Biochemist: The target is a four-helix bundle copper-binding protein from Bacillota: MGVLSTSPSNMDFCIETCVKCARACEECSTACLQEPDVQARVKCLQMLTDCAEMCLQSVALMSRNSSFSAQHCQLCAAICEACAVECEKFKDDHCQECAKICRECAESCRKMAS

The starting minibinder is: GPLTAEERANELLRQFLRESARLVRREYGEDEPETRELIALLRRAADGTPREMMRALLALSAFLDRERAR

Predicted starting complex, target first:
Amino acid sequence: MGVLSTSPSNMDFCIETCVKCARACEECSTACLQEPDVQARVKCLQMLTDCAEMCLQSVALMSRNSSFSAQHCQLCAAICEACAVECEKFKDDHCQECAKICRECAESCRKMAS
Amino acid sequence: GPLTAEERANELLRQFLRESARLVRREYGEDEPETRELIALLRRAADGTPREMMRALLALSAFLDRERAR
Repeated sequence: MGVLSTSPSNMDFCIETCVKCARACEECSTACLQEPDVQARVKCLQMLTDCAEMCLQSVALMSRNSSFSAQHCQLCAAICEACAVECEKFKDDHCQECAKICRECAESCRKMAS
Repeated sequence: GPLTAEERANELLRQFLRESARLVRREYGEDEPETRELIALLRRAADGTPREMMRALLALSAFLDRERAR
């Protein structure tokens, strides 16, 4: 719940989910850097970085009621889904859990988009 | 088959950059050189590689942060 919210809304939930997703992407990328097959993960690492940055920007735009919010959330949902698909290729717990969080975020962002 | 998730994301990013160039022009005008440069960057990047498109998206984000601070 934010400082301006009086009751839960799709926007409040999406903000919370985007924060959770950004954290998950950063934690997952950190864990991926320690894996023996890190060279096979370059694409995943790139997508995790992009997804985290997109999610944090979504939080900012939604929180200030930006006119860019709806379209940005549509894009954010697509990037989160693409990131989840890439993470699912790796069987580590951190990749599988991150993918689940990214898919939840993508669904929440789609609800925010028109 | 149909587009992959990555291809869908890239298509939406391209569309977002084009719409963002229009919105920046509408909301902030073209009087400031920084604003004109951003609009040109957004339009050019929409025809570029995915990395160029992501870079332009980050430039837009930075611009919006600076405009909020004014």

Structural biologist: All structures and binding outcomes here are computed predictions, not measurements.

Biochemist: Binder Leu64 rests against target Phe68. With valine in place of Leu64, does the binder hold on any differently?

Structural biologist: Yes, it is predicted to lose hold. No reliable pose emerges, though valine may be too short to reach Phe68. The starting design remains our template, the best so far, on which each candidate is built.

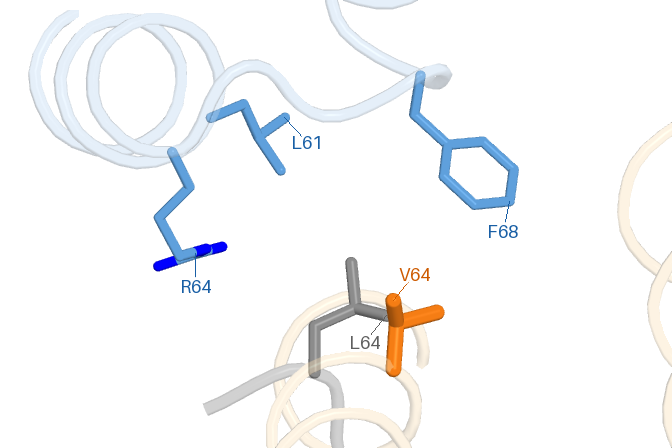
Valine (orange) in place of Leu64 (gray), with target Leu61, Arg64 and Phe68 in blue. Here and below, any dashes link polar atoms that lie close in one sampled model; only those that persist from model to model count as bonds in the text.

Biochemist: Binder Ala5 touches target Glu81 and Ala82. Is methionine in place of Ala5 likely to gain or lose affinity?

Structural biologist: It is expected to lose affinity. The complex is too uncertain to read, so crowding by the longer side chain is only a guess.

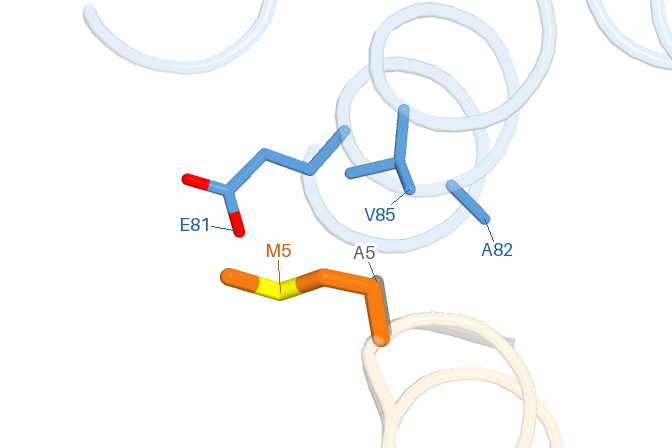
Methionine in place of Ala5, with target Glu81, Ala82 and Val85.

Biochemist: Binder Leu12 lies against target Gln74. Would isoleucine in place of Leu12 compromise the hold?

Structural biologist: Unlikely; the predicted hold tightens, and this candidate becomes the template. Isoleucine keeps Gln74 and adds target Leu75, so branching nearer the backbone probably fits this helical surface better.

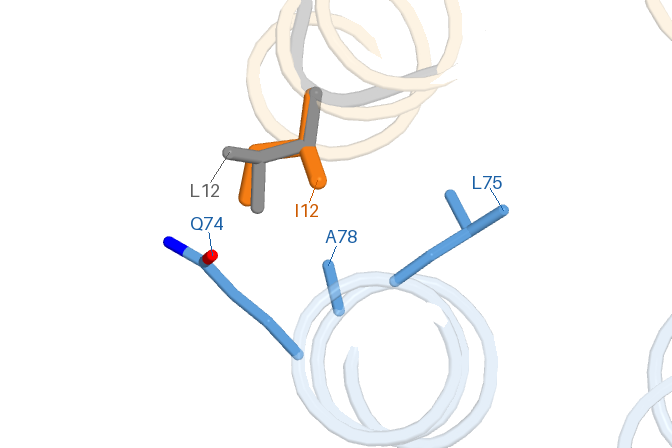
Isoleucine in place of Leu12, with target Gln74, Leu75 and Ala78.

Biochemist: Back beside target Glu81 and Ala82, does valine in place of Ala5 make the binder less effective?

Structural biologist: Yes, far less effective in the prediction. It finds no dependable placement on the target, leaving no contacts to explain the loss.

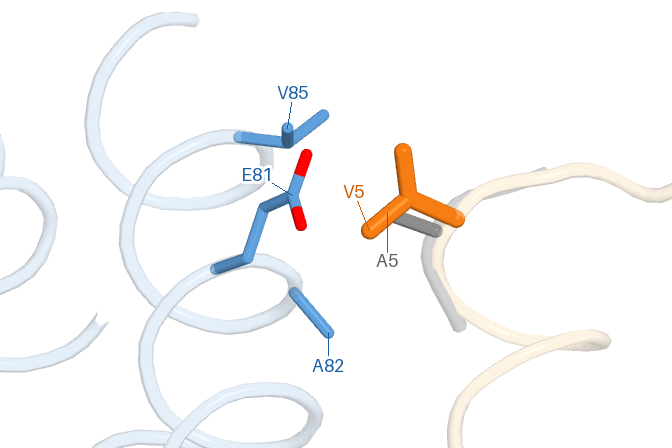
Valine in place of Ala5, with target Glu81, Ala82 and Val85.

Biochemist: Binder Glu6 forms a salt bridge with target Lys43. Is binding preserved with arginine in place of Glu6?

Structural biologist: No, predicted binding is greatly reduced. The pose is uncertain, but reversing the charge presumably turns attraction to Lys43 into repulsion.

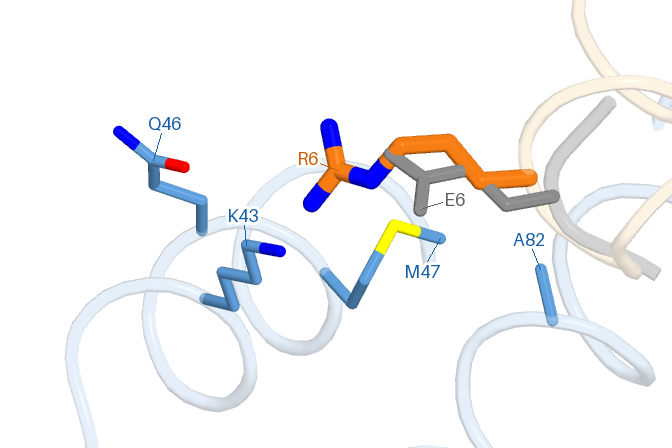
Arginine in place of Glu6, with target Lys43, Gln46, Met47 and Ala82.

Biochemist: Leu57, on the binder's third helix, contacts target Met54 and Leu75. Would a candidate with histidine in place of Leu57 bind less well than the template?

Structural biologist: No, it is predicted to bind far better, and it becomes the template. Histidine keeps target Met54 and trades Leu75 for a hydrogen bond to target His72, which may help seat the binder. Elsewhere, binder Ala5, Ile12 and Met54 gain contact with target Val85, Ala78 and Met54, respectively.

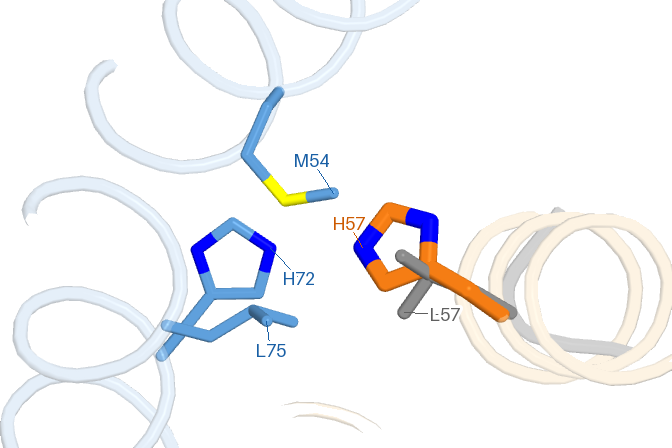
Histidine in place of Leu57, with target Met54, His72 and Leu75.

Biochemist: The binder's own Met54 lies across target Asp50 and Met54. With valine in place of Met54, does the hold change?

Structural biologist: Yes, the modelled hold weakens sharply. Valine makes no lasting contact, and binder His57 loses its hydrogen bond. Binder Ala5 and Ala9 also part from target Glu81 and Ile79, suggesting that methionine's reach steadies the wider interface.

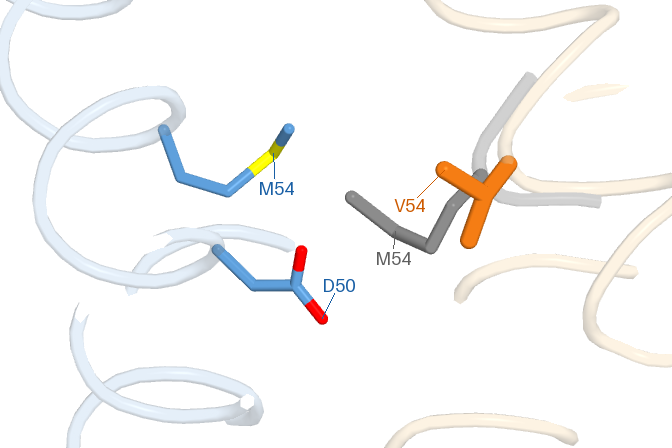
Valine in place of binder Met54, with target Asp50 and Met54.

Biochemist: Would phenylalanine in place of Leu64, which touches target Phe68, gain or lose affinity?

Structural biologist: The prediction is a loss. The ring reaches target Leu61 as well as Phe68, so missing contact isn't the explanation. Since valine also fares worse, leucine's size and shape probably suit this spot.

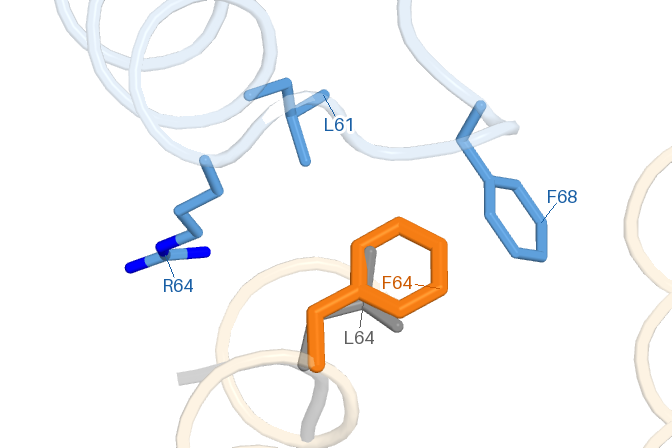
Phenylalanine in place of Leu64, with target Leu61, Arg64 and Phe68.

Biochemist: Binder Phe16 covers target Gln71, His72 and Leu75. Would asparagine in place of Phe16 compromise the hold?

Structural biologist: Unlikely; the computed hold stays about the same. Asparagine keeps Leu75 and hydrogen-bonds to the Gln71 backbone, while binder His57 picks up Leu75 and binder Ser61 hydrogen-bonds to target Gln57. These may offset the missing ring. The template keeps phenylalanine.

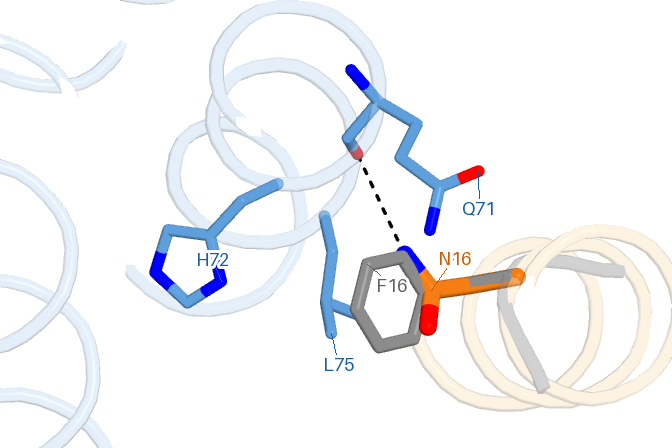
Asparagine in place of Phe16, with target Gln71, His72 and Leu75.

Biochemist: Binder Arg68 sits against another positive residue, target Arg64. Does alanine in place of Arg68 render the binder less effective?

Structural biologist: No, it is predicted to be more effective, and the replacement joins the template. Alanine still touches Arg64, so the benefit probably comes from removing repulsion.

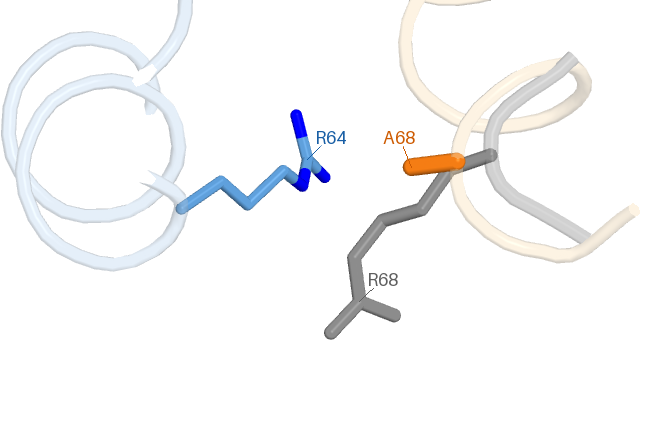
Alanine in place of Arg68, with target Arg64.

Biochemist: Binder Leu23 leans on target Phe68. Is binding preserved with phenylalanine in place of Leu23?

Structural biologist: Yes, essentially preserved in the model, and the template stands. The new ring meets Phe68, which gains binder Phe16 and Ser20 as neighbours but loses binder Val24 and Leu64. Binder His57 reaches target Gln57, while binder Glu27 loses its hydrogen bond to target Ser67. The shifts seem to cancel.

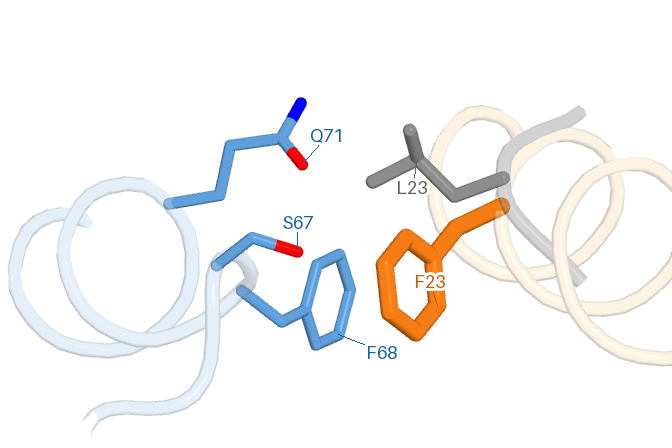
Phenylalanine in place of Leu23, with target Ser67, Phe68 and Gln71.

Biochemist: Binder Ala5 now touches target Ala82 and Val85. With valine in place of Ala5, would this template bind less well?

Structural biologist: No, about as well by prediction, though alanine stays. Valine adds target Glu81, while binder Ala9 loses target Ile79. The same replacement fares far worse before His57 and Ala68 enter the binder, so its effect apparently depends on the surrounding design.

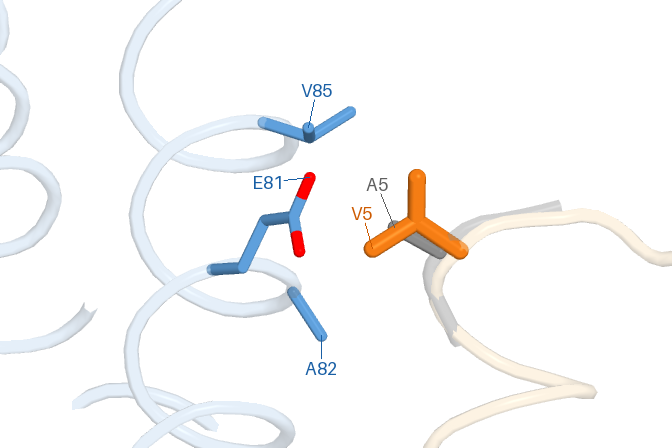
Valine in place of Ala5, with target Glu81, Ala82 and Val85.

Biochemist: Binder Leu60 only grazes target Phe68. With aspartate in place of Leu60, is the hold any different?

Structural biologist: Yes, the predicted hold is far weaker. Aspartate finds no stable partner on the target. Although binder His57 gains target Leu75, binder Glu19, Val24 and Glu27 lose target Gln71, Phe68 and Ser67, respectively. A charge in this hydrophobic neighbourhood may unsettle how the binder's helices pack.

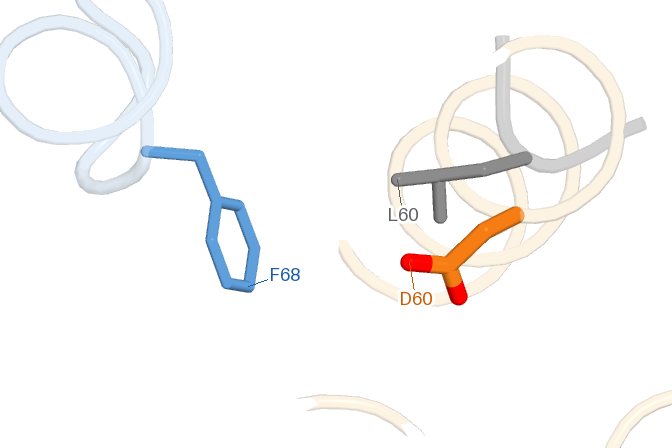
Aspartate in place of Leu60, with target Phe68.

Biochemist: Binder Met54 still contacts target Asp50 and Met54. Is glycine in place of Met54 likely to gain or lose affinity?

Structural biologist: A large loss is expected. Like valine, glycine keeps no consistent contact with the target, which again suggests that this position needs reach.

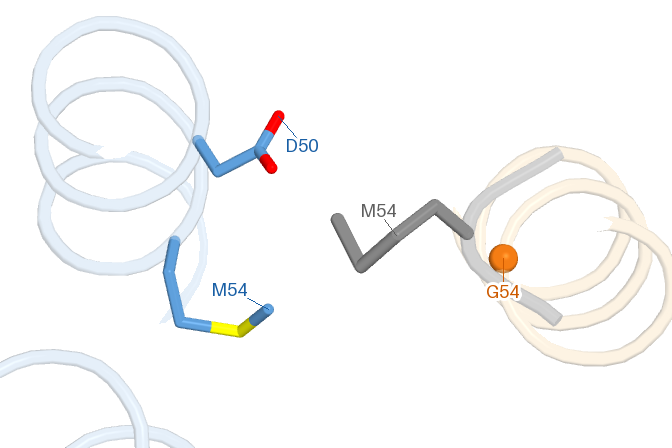
Glycine in place of binder Met54, with target Asp50 and Met54.

Biochemist: Binder Glu19 lies alongside target Gln71. Would lysine in place of Glu19 compromise the hold?

Structural biologist: Unlikely; the modelled hold is about the same. Lysine also rests on Gln71, and that neutral partner probably has little preference between charges.

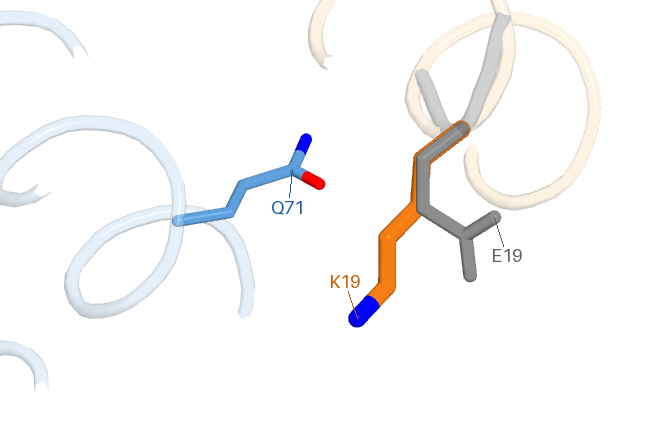
Lysine in place of Glu19, with target Gln71.

Biochemist: The template keeps Glu19 against target Gln71, then. Does serine in place of Glu19 make it less effective?

Structural biologist: No, about equally effective in the prediction. Serine hydrogen-bonds to Gln71, perhaps making up for lost packing. Glutamate again stays.

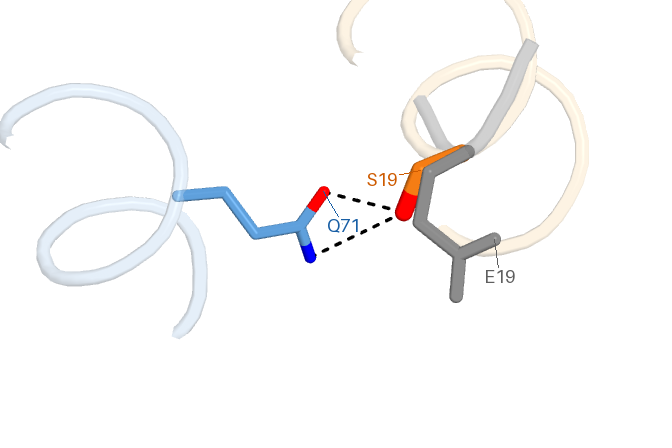
Serine in place of Glu19, with target Gln71.

Biochemist: Is binding preserved with lysine in place of Leu23, the residue leaning on target Phe68?

Structural biologist: Yes, computed binding is essentially preserved, and the template is unchanged. Lysine touches target Ser67 and Phe68, its hydrocarbon stem probably standing in for leucine.

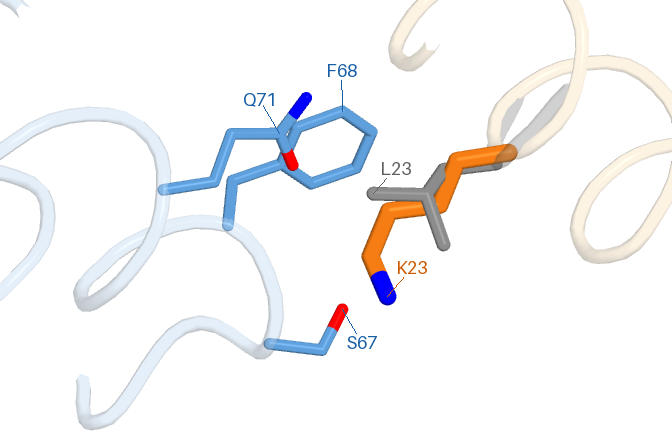
Lysine in place of Leu23, with target Ser67, Phe68 and Gln71.

Biochemist: At that same contact with target Phe68, would glutamine in place of Leu23 bind less well?

Structural biologist: No, it is predicted to bind about as well, so leucine remains. Glutamine keeps Phe68 and hydrogen-bonds to the backbone and side chain of target Ser67. Those bonds may merely replace ones made with water.

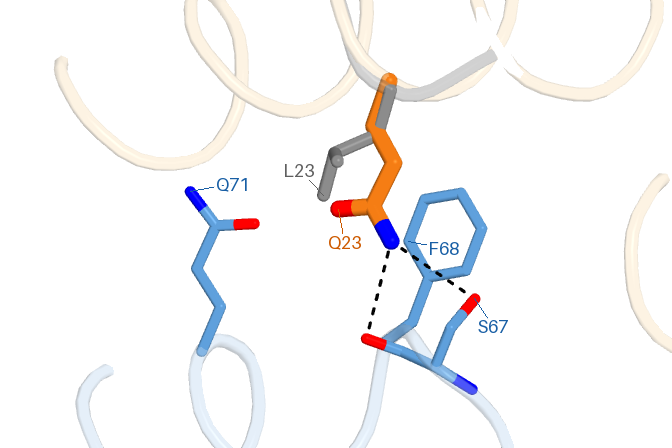
Glutamine in place of Leu23, with target Ser67, Phe68 and Gln71.

Biochemist: Which candidate is best overall?

Structural biologist: The one with isoleucine in place of Leu12, histidine in place of Leu57 and alanine in place of Arg68. Its complex is modelled with confidence, and it is predicted to bind far better than the start.

Its sequence is: GPLTAEERANEILRQFLRESARLVRREYGEDEPETRELIALLRRAADGTPREMMRAHLALSAFLDREAAR

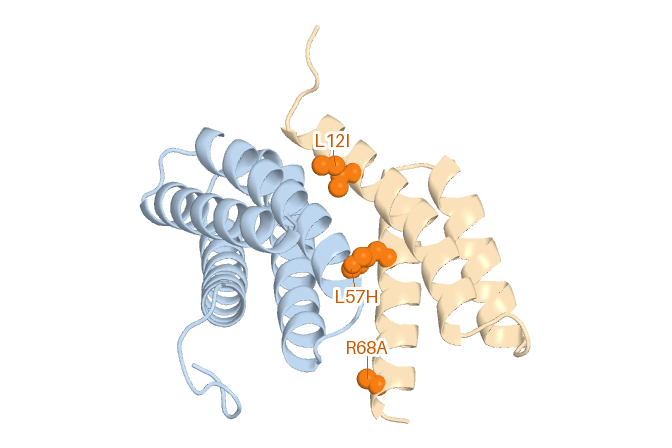
The whole final complex, with the target pale blue, the binder pale orange and the side chains that differ from the start as orange spheres.

Biochemist: What does this target want from a binder?

Structural biologist: On the binder's third helix, the predictions favor a long methionine at 54 against target Asp50 and Met54, and histidine at 57 to hydrogen-bond with target His72. They also favor leucines at 60 and 64 near target Phe68, and a small neutral residue at 68 beside target Arg64.

On the first helix, they favor glutamate at 6 for target Lys43 and isoleucine at 12 against target Gln74, Leu75 and Ala78, with alanine the safest choice at 5. Binder positions 16, 19 and 23 tolerate the replacements tried, but new hydrogen bonds there bring no clear predicted gain.

The predictions argue against positive charges facing target Lys43 or Arg64 and, in the binder, against a short side chain at 54, aspartate at 60, a smaller or bulkier residue at 64, and methionine at 5.